User: The target is Tail protein: MSLTYITRDGDTLDYIAWKQYGAATTAIVNALLAANFGLADLGPVLSAGVSVVLPTIDADTKKATTQEVTLWT

The starting minibinder is: MSEEEVLEKIRHLELTFDKNGDEQPKSLDGYSEDEARIIFIGIRELRRIMRRTGRMPSKAENKRIFKRAFREWAARNS

A model of the two together, with the target as the first chain:
């Protein structure tokens, strides 16, 4: 059995990854692309109604980050 | 919600990154789902620039990135 998510206007794979897995690393986003053929061709920002398969992702791909910055003080 | 209000909330956002430079929010507590979508549109562009140039964008560039992110979101959700 696999999980799916139906997109809303303005979703990105980065947001979906963060929401589903608690992290939006490049490795996690690539795992989403690997599980969802042709998704990269839809553009970086998704419209509502796209079905996205949510694969199981292991703990090593979720490793914590170590530094904090602000965008424009 | 206006562009100015959203950008004021986003300017206080703290990003974390690891040795691979994967920028992401430290926390999104206090942000709506739509605000979070705007933030990740901007983070995606920030990451794309960093991959292309090898440098963290300047503060002025980041502000422009997230202004554009808001406008891209608004065009889809107006």
């Amino acid at each position: 059995m696999s999980l799916t998510y139906i997109t809303r206007d303005g979703d990105t794979l980065d947001y979906i990854a963060w929401k589903q897995y608690g992290a939006a690393t490049t490795a996690i986003v690539n795992a989403l692309l690997a599980a969802n053929f042709g998704l990269a061709d839809l553009g970086p920002v998704l419209s509502a109604g796209v079905s996205v398969v949510l694969p199981t992702i292991d703990a090593d791909t979720k490793k914590a980050t170590t530094q904090e910055v602000t965008l424009w003080t | 919600m206006s562009e100015e209000e959203v950008l004021e909330k986003i300017r206080h956002l703290e990003l974390t990154f690891d040795k691979n430079g994967d920028e992401q929010p430290k926390s999104l507590d206090g942000y709506s789902e739509d605000e979070a979508r705007i933030i990740f549109i901007g983070i995606r562009e920030l990451r794309r620039i960093m991959r292309r140039t090898g440098r963290m964008p300047s503060k002025a560039e980041n502000k422009r990135i997230f202004k554009r992110a808001f406008r891209e979101w608004a065009a889809r959700n107006s």

All structures and binding outcomes here are computed predictions, untested by experiment.

What does Leu7→Pro/Ile41→Pro do to the binder?

Reply: Binder Leu7 rests on target Trp72, and Ile41 on target Val45. Predicted affinity falls, so the starting design stays. Pro41 touches target Thr12 and Val45, but binder positions 7 and 10 lose Trp72. Both prolines sit in helices, which they probably distort.

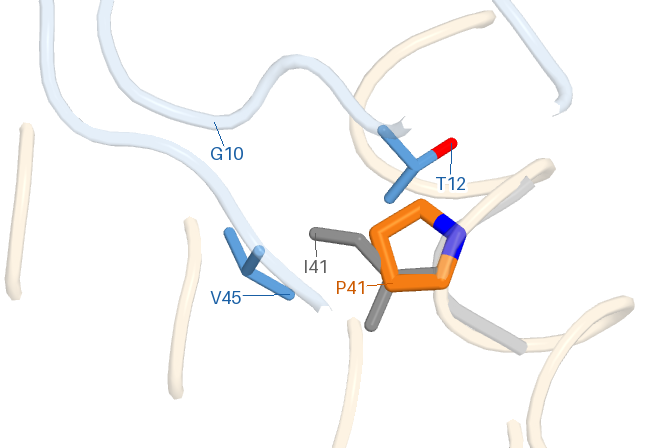
Ile41→Pro near target Thr12 and Val45, with the old side chain gray, the new one orange and target residues blue. The close-ups each come from a single predicted structure, whose polar contacts are dashed; only those that persist from model to model count as bonds in the text.

User: What about Leu7→Val/Asp18→Gln/Lys26→Asn?

Reply: Leu7 meets target Trp72, Asp18 grazes target Ala64 and Thr65, and Lys26 forms a salt bridge with target Glu68. Predicted binding is essentially unchanged, and the changes are dropped. Val7 hardly reaches Trp72, while Gln18 contacts Ala64 and Asn26 hydrogen-bonds to Glu68, so gains and losses may cancel.

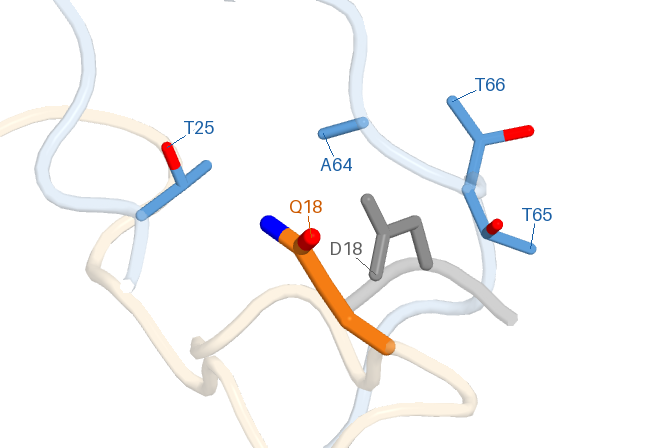
Asp18→Gln beside target Ala64 and Thr65.

User: And His12→Arg/Glu14→Arg/Lys19→Glu/Arg55→Lys?

Reply: Only Glu14, in a loop, stays near the target, facing its similarly charged Glu68. This step ranks better and becomes the current lead. Arg14 lies against target Thr70, Glu19 brushes target Lys63, and the other two make no lasting contact. Relief of charge repulsion is plausible, though no change is isolated.

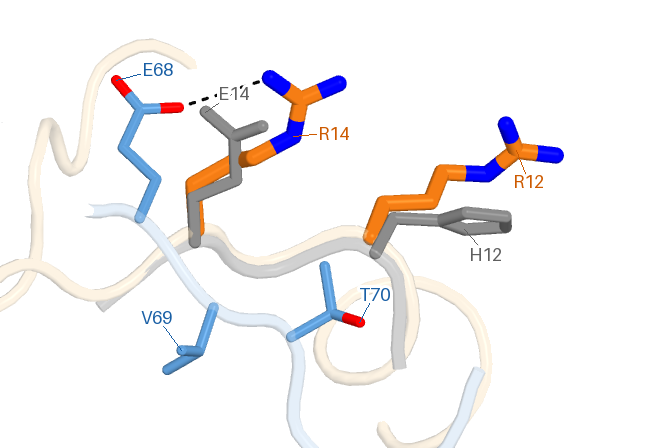
Glu14→Arg and His12→Arg with target Glu68, Val69 and Thr70.

User: How does Leu28→Trp/Arg37→Tyr/Arg76→Leu fare?

Reply: Leu28 touches target Trp18, Arg37 pairs with target Asp11, and Arg76 hydrogen-bonds to target Val45 and Ser47. The predicted loss is large, and no reliable binding arrangement emerges. Crowding near Trp18 or lost polar bonds could be responsible.

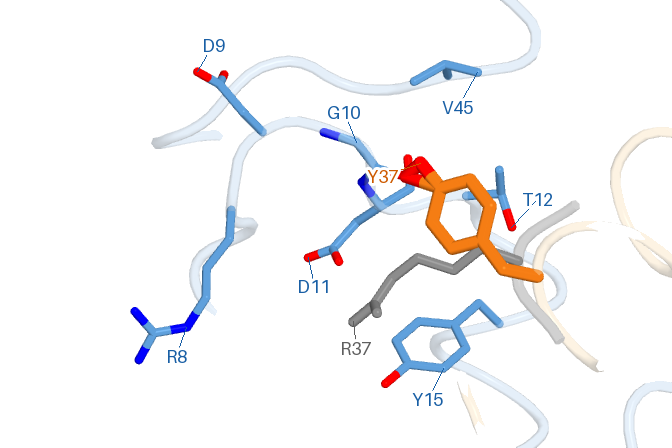
Arg37→Tyr among target Arg8, Asp11 and Tyr15.

User: What happens with Phe17→Tyr/Arg37→Glu/Phe40→Ile/Arg64→Lys?

Reply: Phe17 contacts target Val69, Arg37 pairs with target Asp11, and Phe40 nestles among target Asp14, Tyr15, Trp18 and Ala24. Arg64 has no steady partner. The variant ranks far worse and cannot be placed confidently. Glu37 may repel Asp11, and isoleucine may fill the aromatic ring's space poorly.

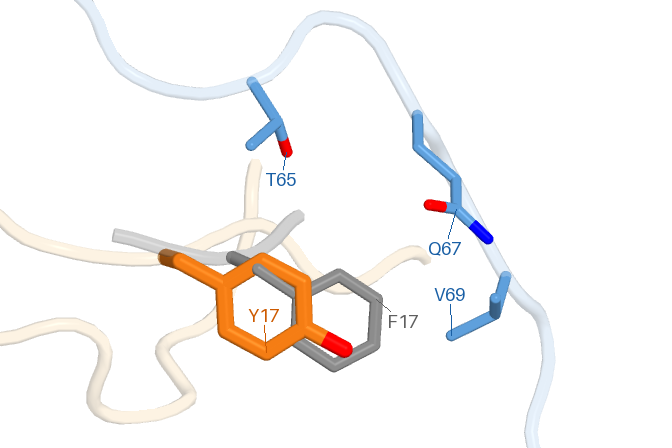
Phe17→Tyr, overlaid on the earlier design's pose, with target Thr65, Gln67 and Val69.

User: And Leu15→Ile/Ile41→Val/Arg51→Tyr?

Reply: Strand residue Leu15 pairs its backbone with target Val69 and touches target Leu71. Ile41 meets target Val45, and Arg51 hydrogen-bonds to target Thr26. Predicted affinity rises, and all three changes carry forward. Ile15 adds packing against Val69, Val41 retains Val45, and Tyr51 disengages. Snugger strand packing may outweigh lost hydrogen bonds, including those of binder Arg76.

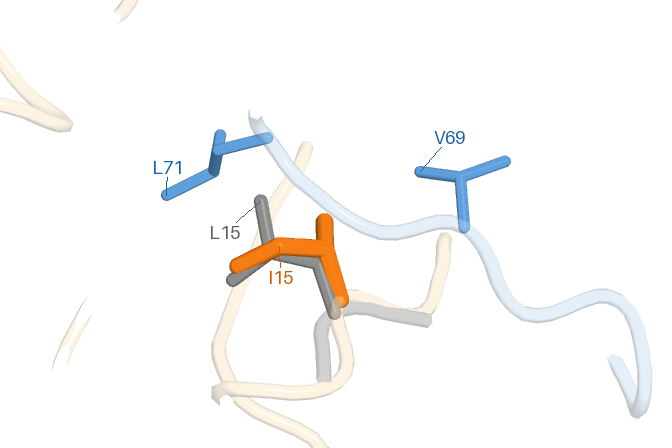
Leu15→Ile beside target Val69 and Leu71.

User: What does Thr16→Val/Arg37→Met do?

Reply: Thr16 hydrogen-bonds to the target backbone at Thr65 and Gln67. Arg37, in the second helix, pairs with target Asp11 but sits near the target's positive Arg8. Predicted binding is improved, making this the current lead. Val16 contacts target Ala64, Met37 lies across target Arg8, Gly10, Asp11 and Tyr15, and binder Glu33 gains a salt bridge to Arg8. Neutral methionine may ease that pairing, while valine generally suits strands.

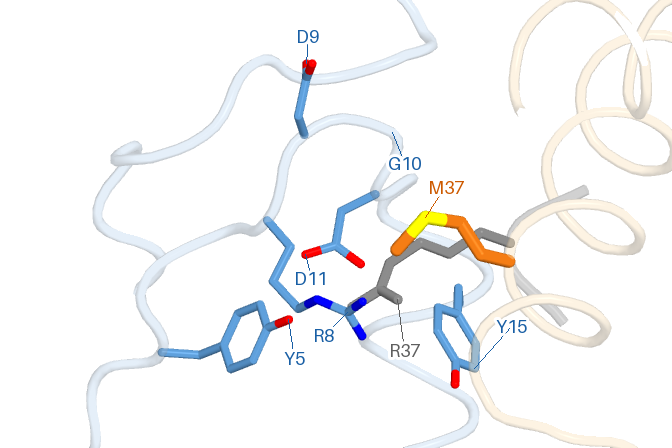
Arg37→Met with target Arg8, Gly10, Asp11 and Tyr15.

User: How about Leu28→Arg/Glu33→Gln/Lys59→Glu?

Reply: Leu28 covers target Trp18, Glu33 pairs with target Arg8, and Lys59 contacts target Thr70 and Trp72. The predicted effect is strongly negative, leaving no dependable model of the complex. Removing a salt bridge and altering the neighbours of both tryptophans may all contribute.

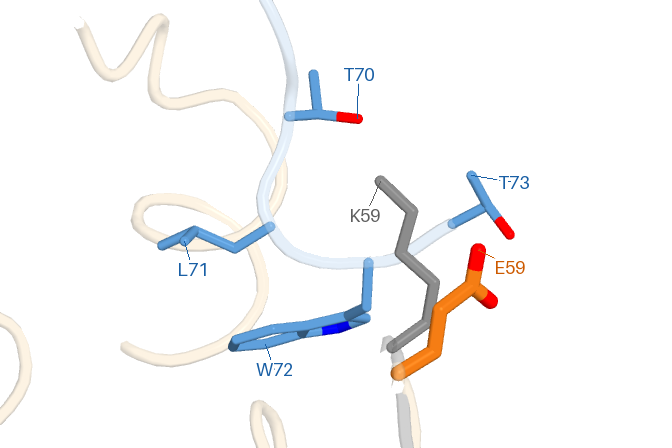
Lys59→Glu, overlaid on the earlier design's pose, near target Thr70 and Trp72.

User: And Val16→Thr/Gln24→Met/Met37→Arg/Asn62→Arg?

Reply: Val16 touches target Ala64, and Met37 the target's Arg8 patch. Gln24 and Asn62 bond to the target backbone at Ala24 and Leu71, respectively. Predicted affinity falls sharply. Thr16 makes only glancing contact, Met24 trades its bond for packing, and Arg62 keeps its bond. Arg37 regains target Asp11, but binder Glu33 loses Arg8, again suggesting that positive charge at 37 hinders this pairing.

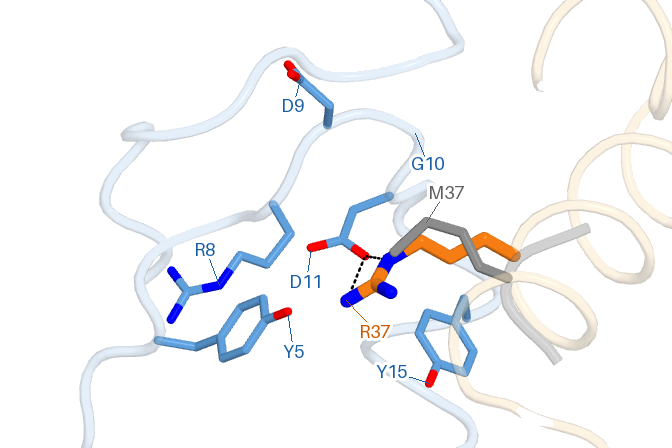
Met37→Arg near target Arg8, Asp11 and Tyr15.

User: What follows from Glu33→Arg/Arg76→Tyr?

Reply: Glu33 engages target Arg8 and Tyr15, while Arg76 now rests on target Asp9 and Gly10. This step brings a large predicted loss. Tyr76 hydrogen-bonds to Asp9, and Arg33 pairs with target Asp11 but lies close to Arg8. Repulsion there, plus binder Val41 leaving target Val45, may outweigh the new bonds.

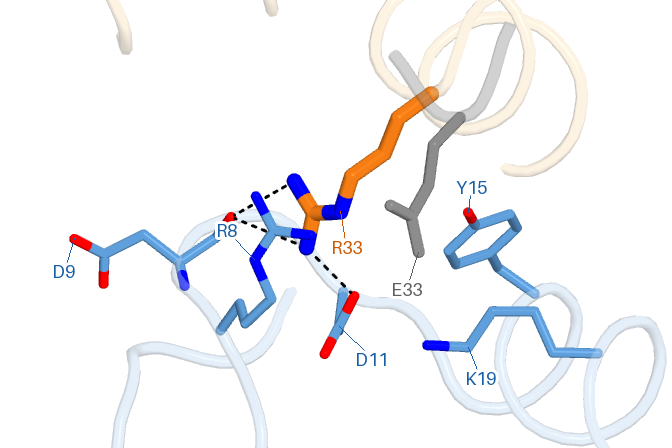
Glu33→Arg among target Arg8, Asp9, Asp11 and Tyr15.

User: What about Ile15→Trp/Glu33→Asp/Phe40→Tyr/Arg47→Ile?

Reply: Ile15 contacts target Val69 and Leu71, and Phe40 the target's Tyr15 and Trp18. Glu33 and Arg47 form salt bridges with target Arg8 and Asp14, respectively. Predicted binding is greatly reduced, with the binder's placement uncertain. Larger rings may not fit, aspartate has less reach, and isoleucine cannot pair with a charge.

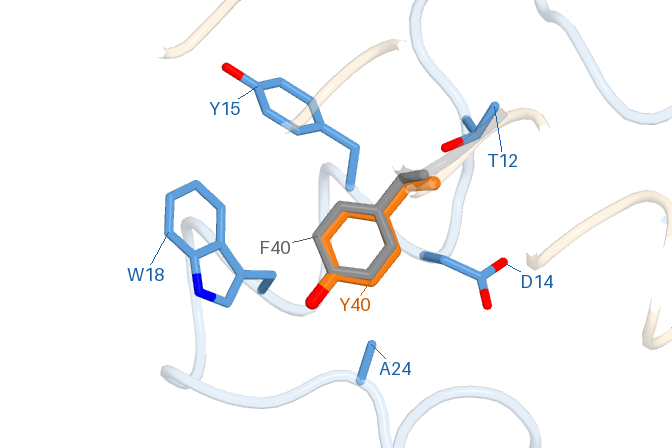
Phe40→Tyr with target Asp14, Tyr15, Trp18 and Ala24.

User: And Arg48→Met/Arg76→Val?

Reply: Arg48 has no stable target contact, while Arg76 touches target Asp9 and Gly10. The design ranks far worse. Met48 remains unengaged and Val76 keeps only Asp9, a small difference that does not explain so large a drop.

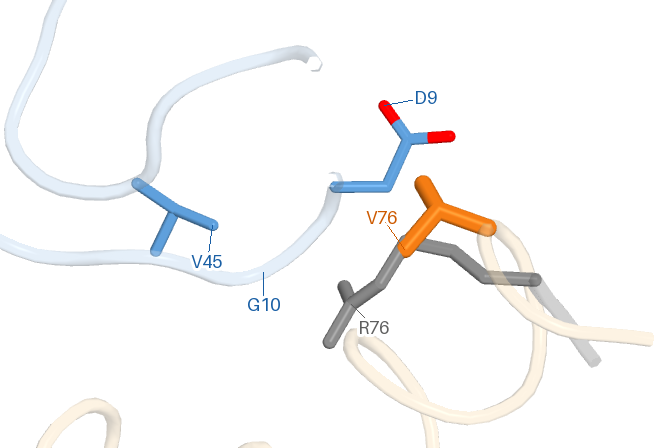
Arg76→Val near target Asp9, Gly10 and Val45.

User: How does Phe17→Leu/Arg44→Met/Lys59→Arg/Arg76→Gln compare?

Reply: Their target partners include, in order, Val69, Asp14 through a salt bridge, Thr70 through a hydrogen bond, and Asp9. Predicted affinity falls steeply. Leu17 adds backbone pairing with target Gln67, and Gln76 shifts toward target Val45 and Ser47. However, Met44 loses the salt bridge and Arg59 the Thr70 bond, which may matter more.

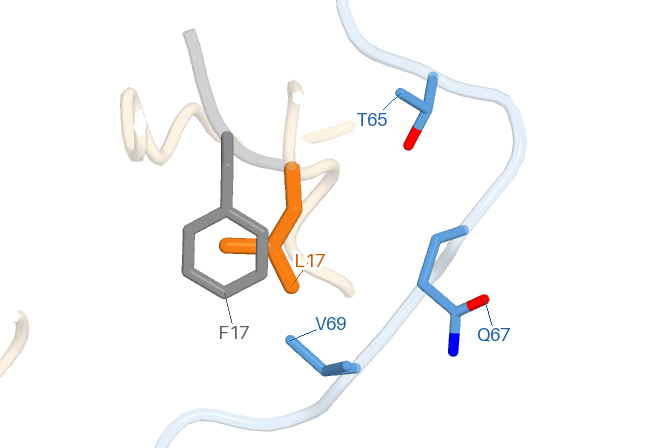
Phe17→Leu beside target Thr65, Gln67 and Val69.

User: What does Arg11→Asp/Lys26→Ser/Leu28→Met give?

Reply: Arg11 lies against target Trp72 and Thr73, Lys26 pairs with target Glu68, and Leu28 meets target Trp18. The result is a large predicted loss. Asp11 adds hydrogen bonds and Met28 keeps Trp18, but Ser26 loses the salt bridge and binder Phe17 its bonds to target Thr65. Since the earlier Asn26 variant tolerates losing that bridge, weakened strand pairing may contribute.

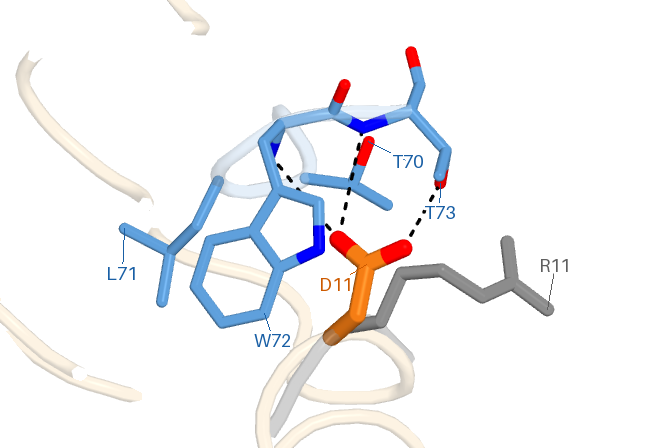
Arg11→Asp with target Trp72 and Thr73.

User: And Arg11→Met/Glu19→Ile/Pro25→Ser/Lys26→Gly?

Reply: Arg11 contacts target Trp72 and Thr73, Glu19 only skims the target, Pro25 rests on target Trp18, and Lys26 pairs with target Glu68. This ranks much worse and yields no trustworthy pose. Replacing proline and adding glycine may loosen the segment facing Trp18.

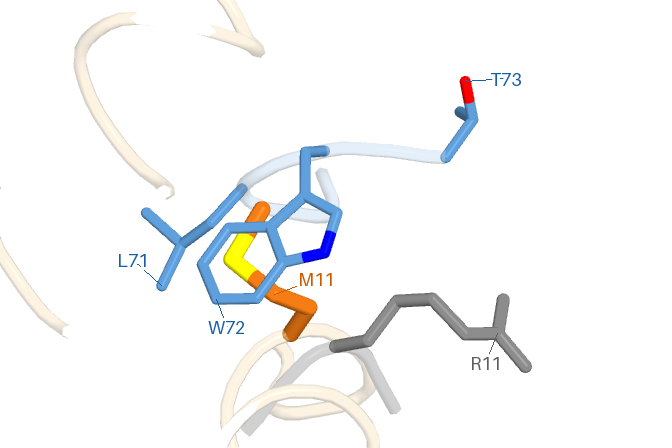
Arg11→Met, overlaid on the earlier design's pose, near target Leu71, Trp72 and Thr73.

User: What about Glu33→Asn/Met37→Ile/Leu46→Asn/Phe66→Leu?

Reply: Glu33 and Met37 share target Arg8 and Tyr15, Leu46 grazes target Leu71, and Phe66 contacts target Leu71 and Trp72. The predicted effect is strongly negative, and the complex is too uncertain to show new contacts. A lost salt bridge and poorer hydrophobic packing are possible causes.

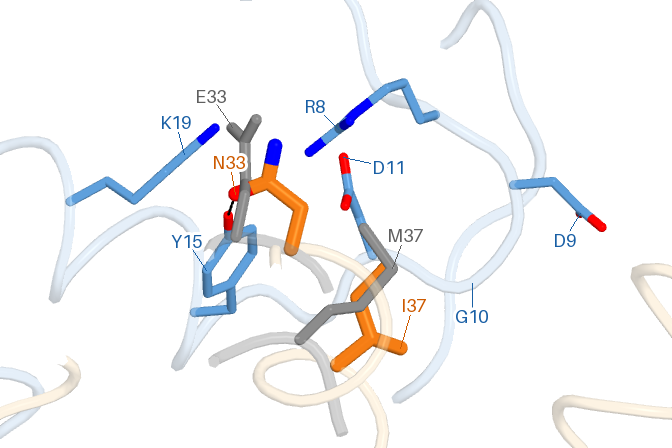
Met37→Ile and Glu33→Asn near target Arg8, Asp11 and Tyr15.

User: Which design is best overall, and what does this target want?

Reply: The lead from the Thr16→Val/Arg37→Met step, which also carries His12→Arg/Glu14→Arg/Lys19→Glu/Arg55→Lys and Leu15→Ile/Ile41→Val/Arg51→Tyr, ranks far better than the start and has a confidently predicted interface.

Its sequence is: MSEEEVLEKIRRLRIVFDENGDEQPKSLDGYSEDEAMIIFVGIRELRRIMYRTGKMPSKAENKRIFKRAFREWAARNS

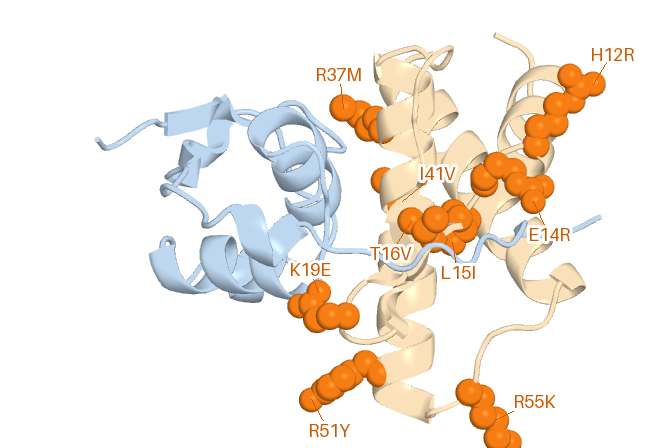
The final complex, with the target pale blue, the binder pale orange and side chains that differ from the start as orange spheres.

Because the changes come in groups, individual preferences are inferences. The predictions favor a hydrophobic binder strand, Ile15, Val16 and Phe17, paired with the target backbone at Thr65 and Val69, and positive side chains at binder positions 14 and 26 near target Glu68. Binder Leu7, Ile10 and Phe66, with the long chains of Arg11, Lys59 and Lys63, surround target Trp72, while binder Pro25 and Leu28 cover target Trp18.

Along the binder's second helix, they favor acidic Glu33 and flexible, neutral Met37 at target Arg8, aromatic Phe40 against target Tyr15 and Trp18, compact Val41 on target Val45, and Arg44 and Arg47 paired with target Asp14. They disfavor prolines in these helices, like charges facing each other, bulkier rings at packed positions, and replacing binder Glu33 or Arg76.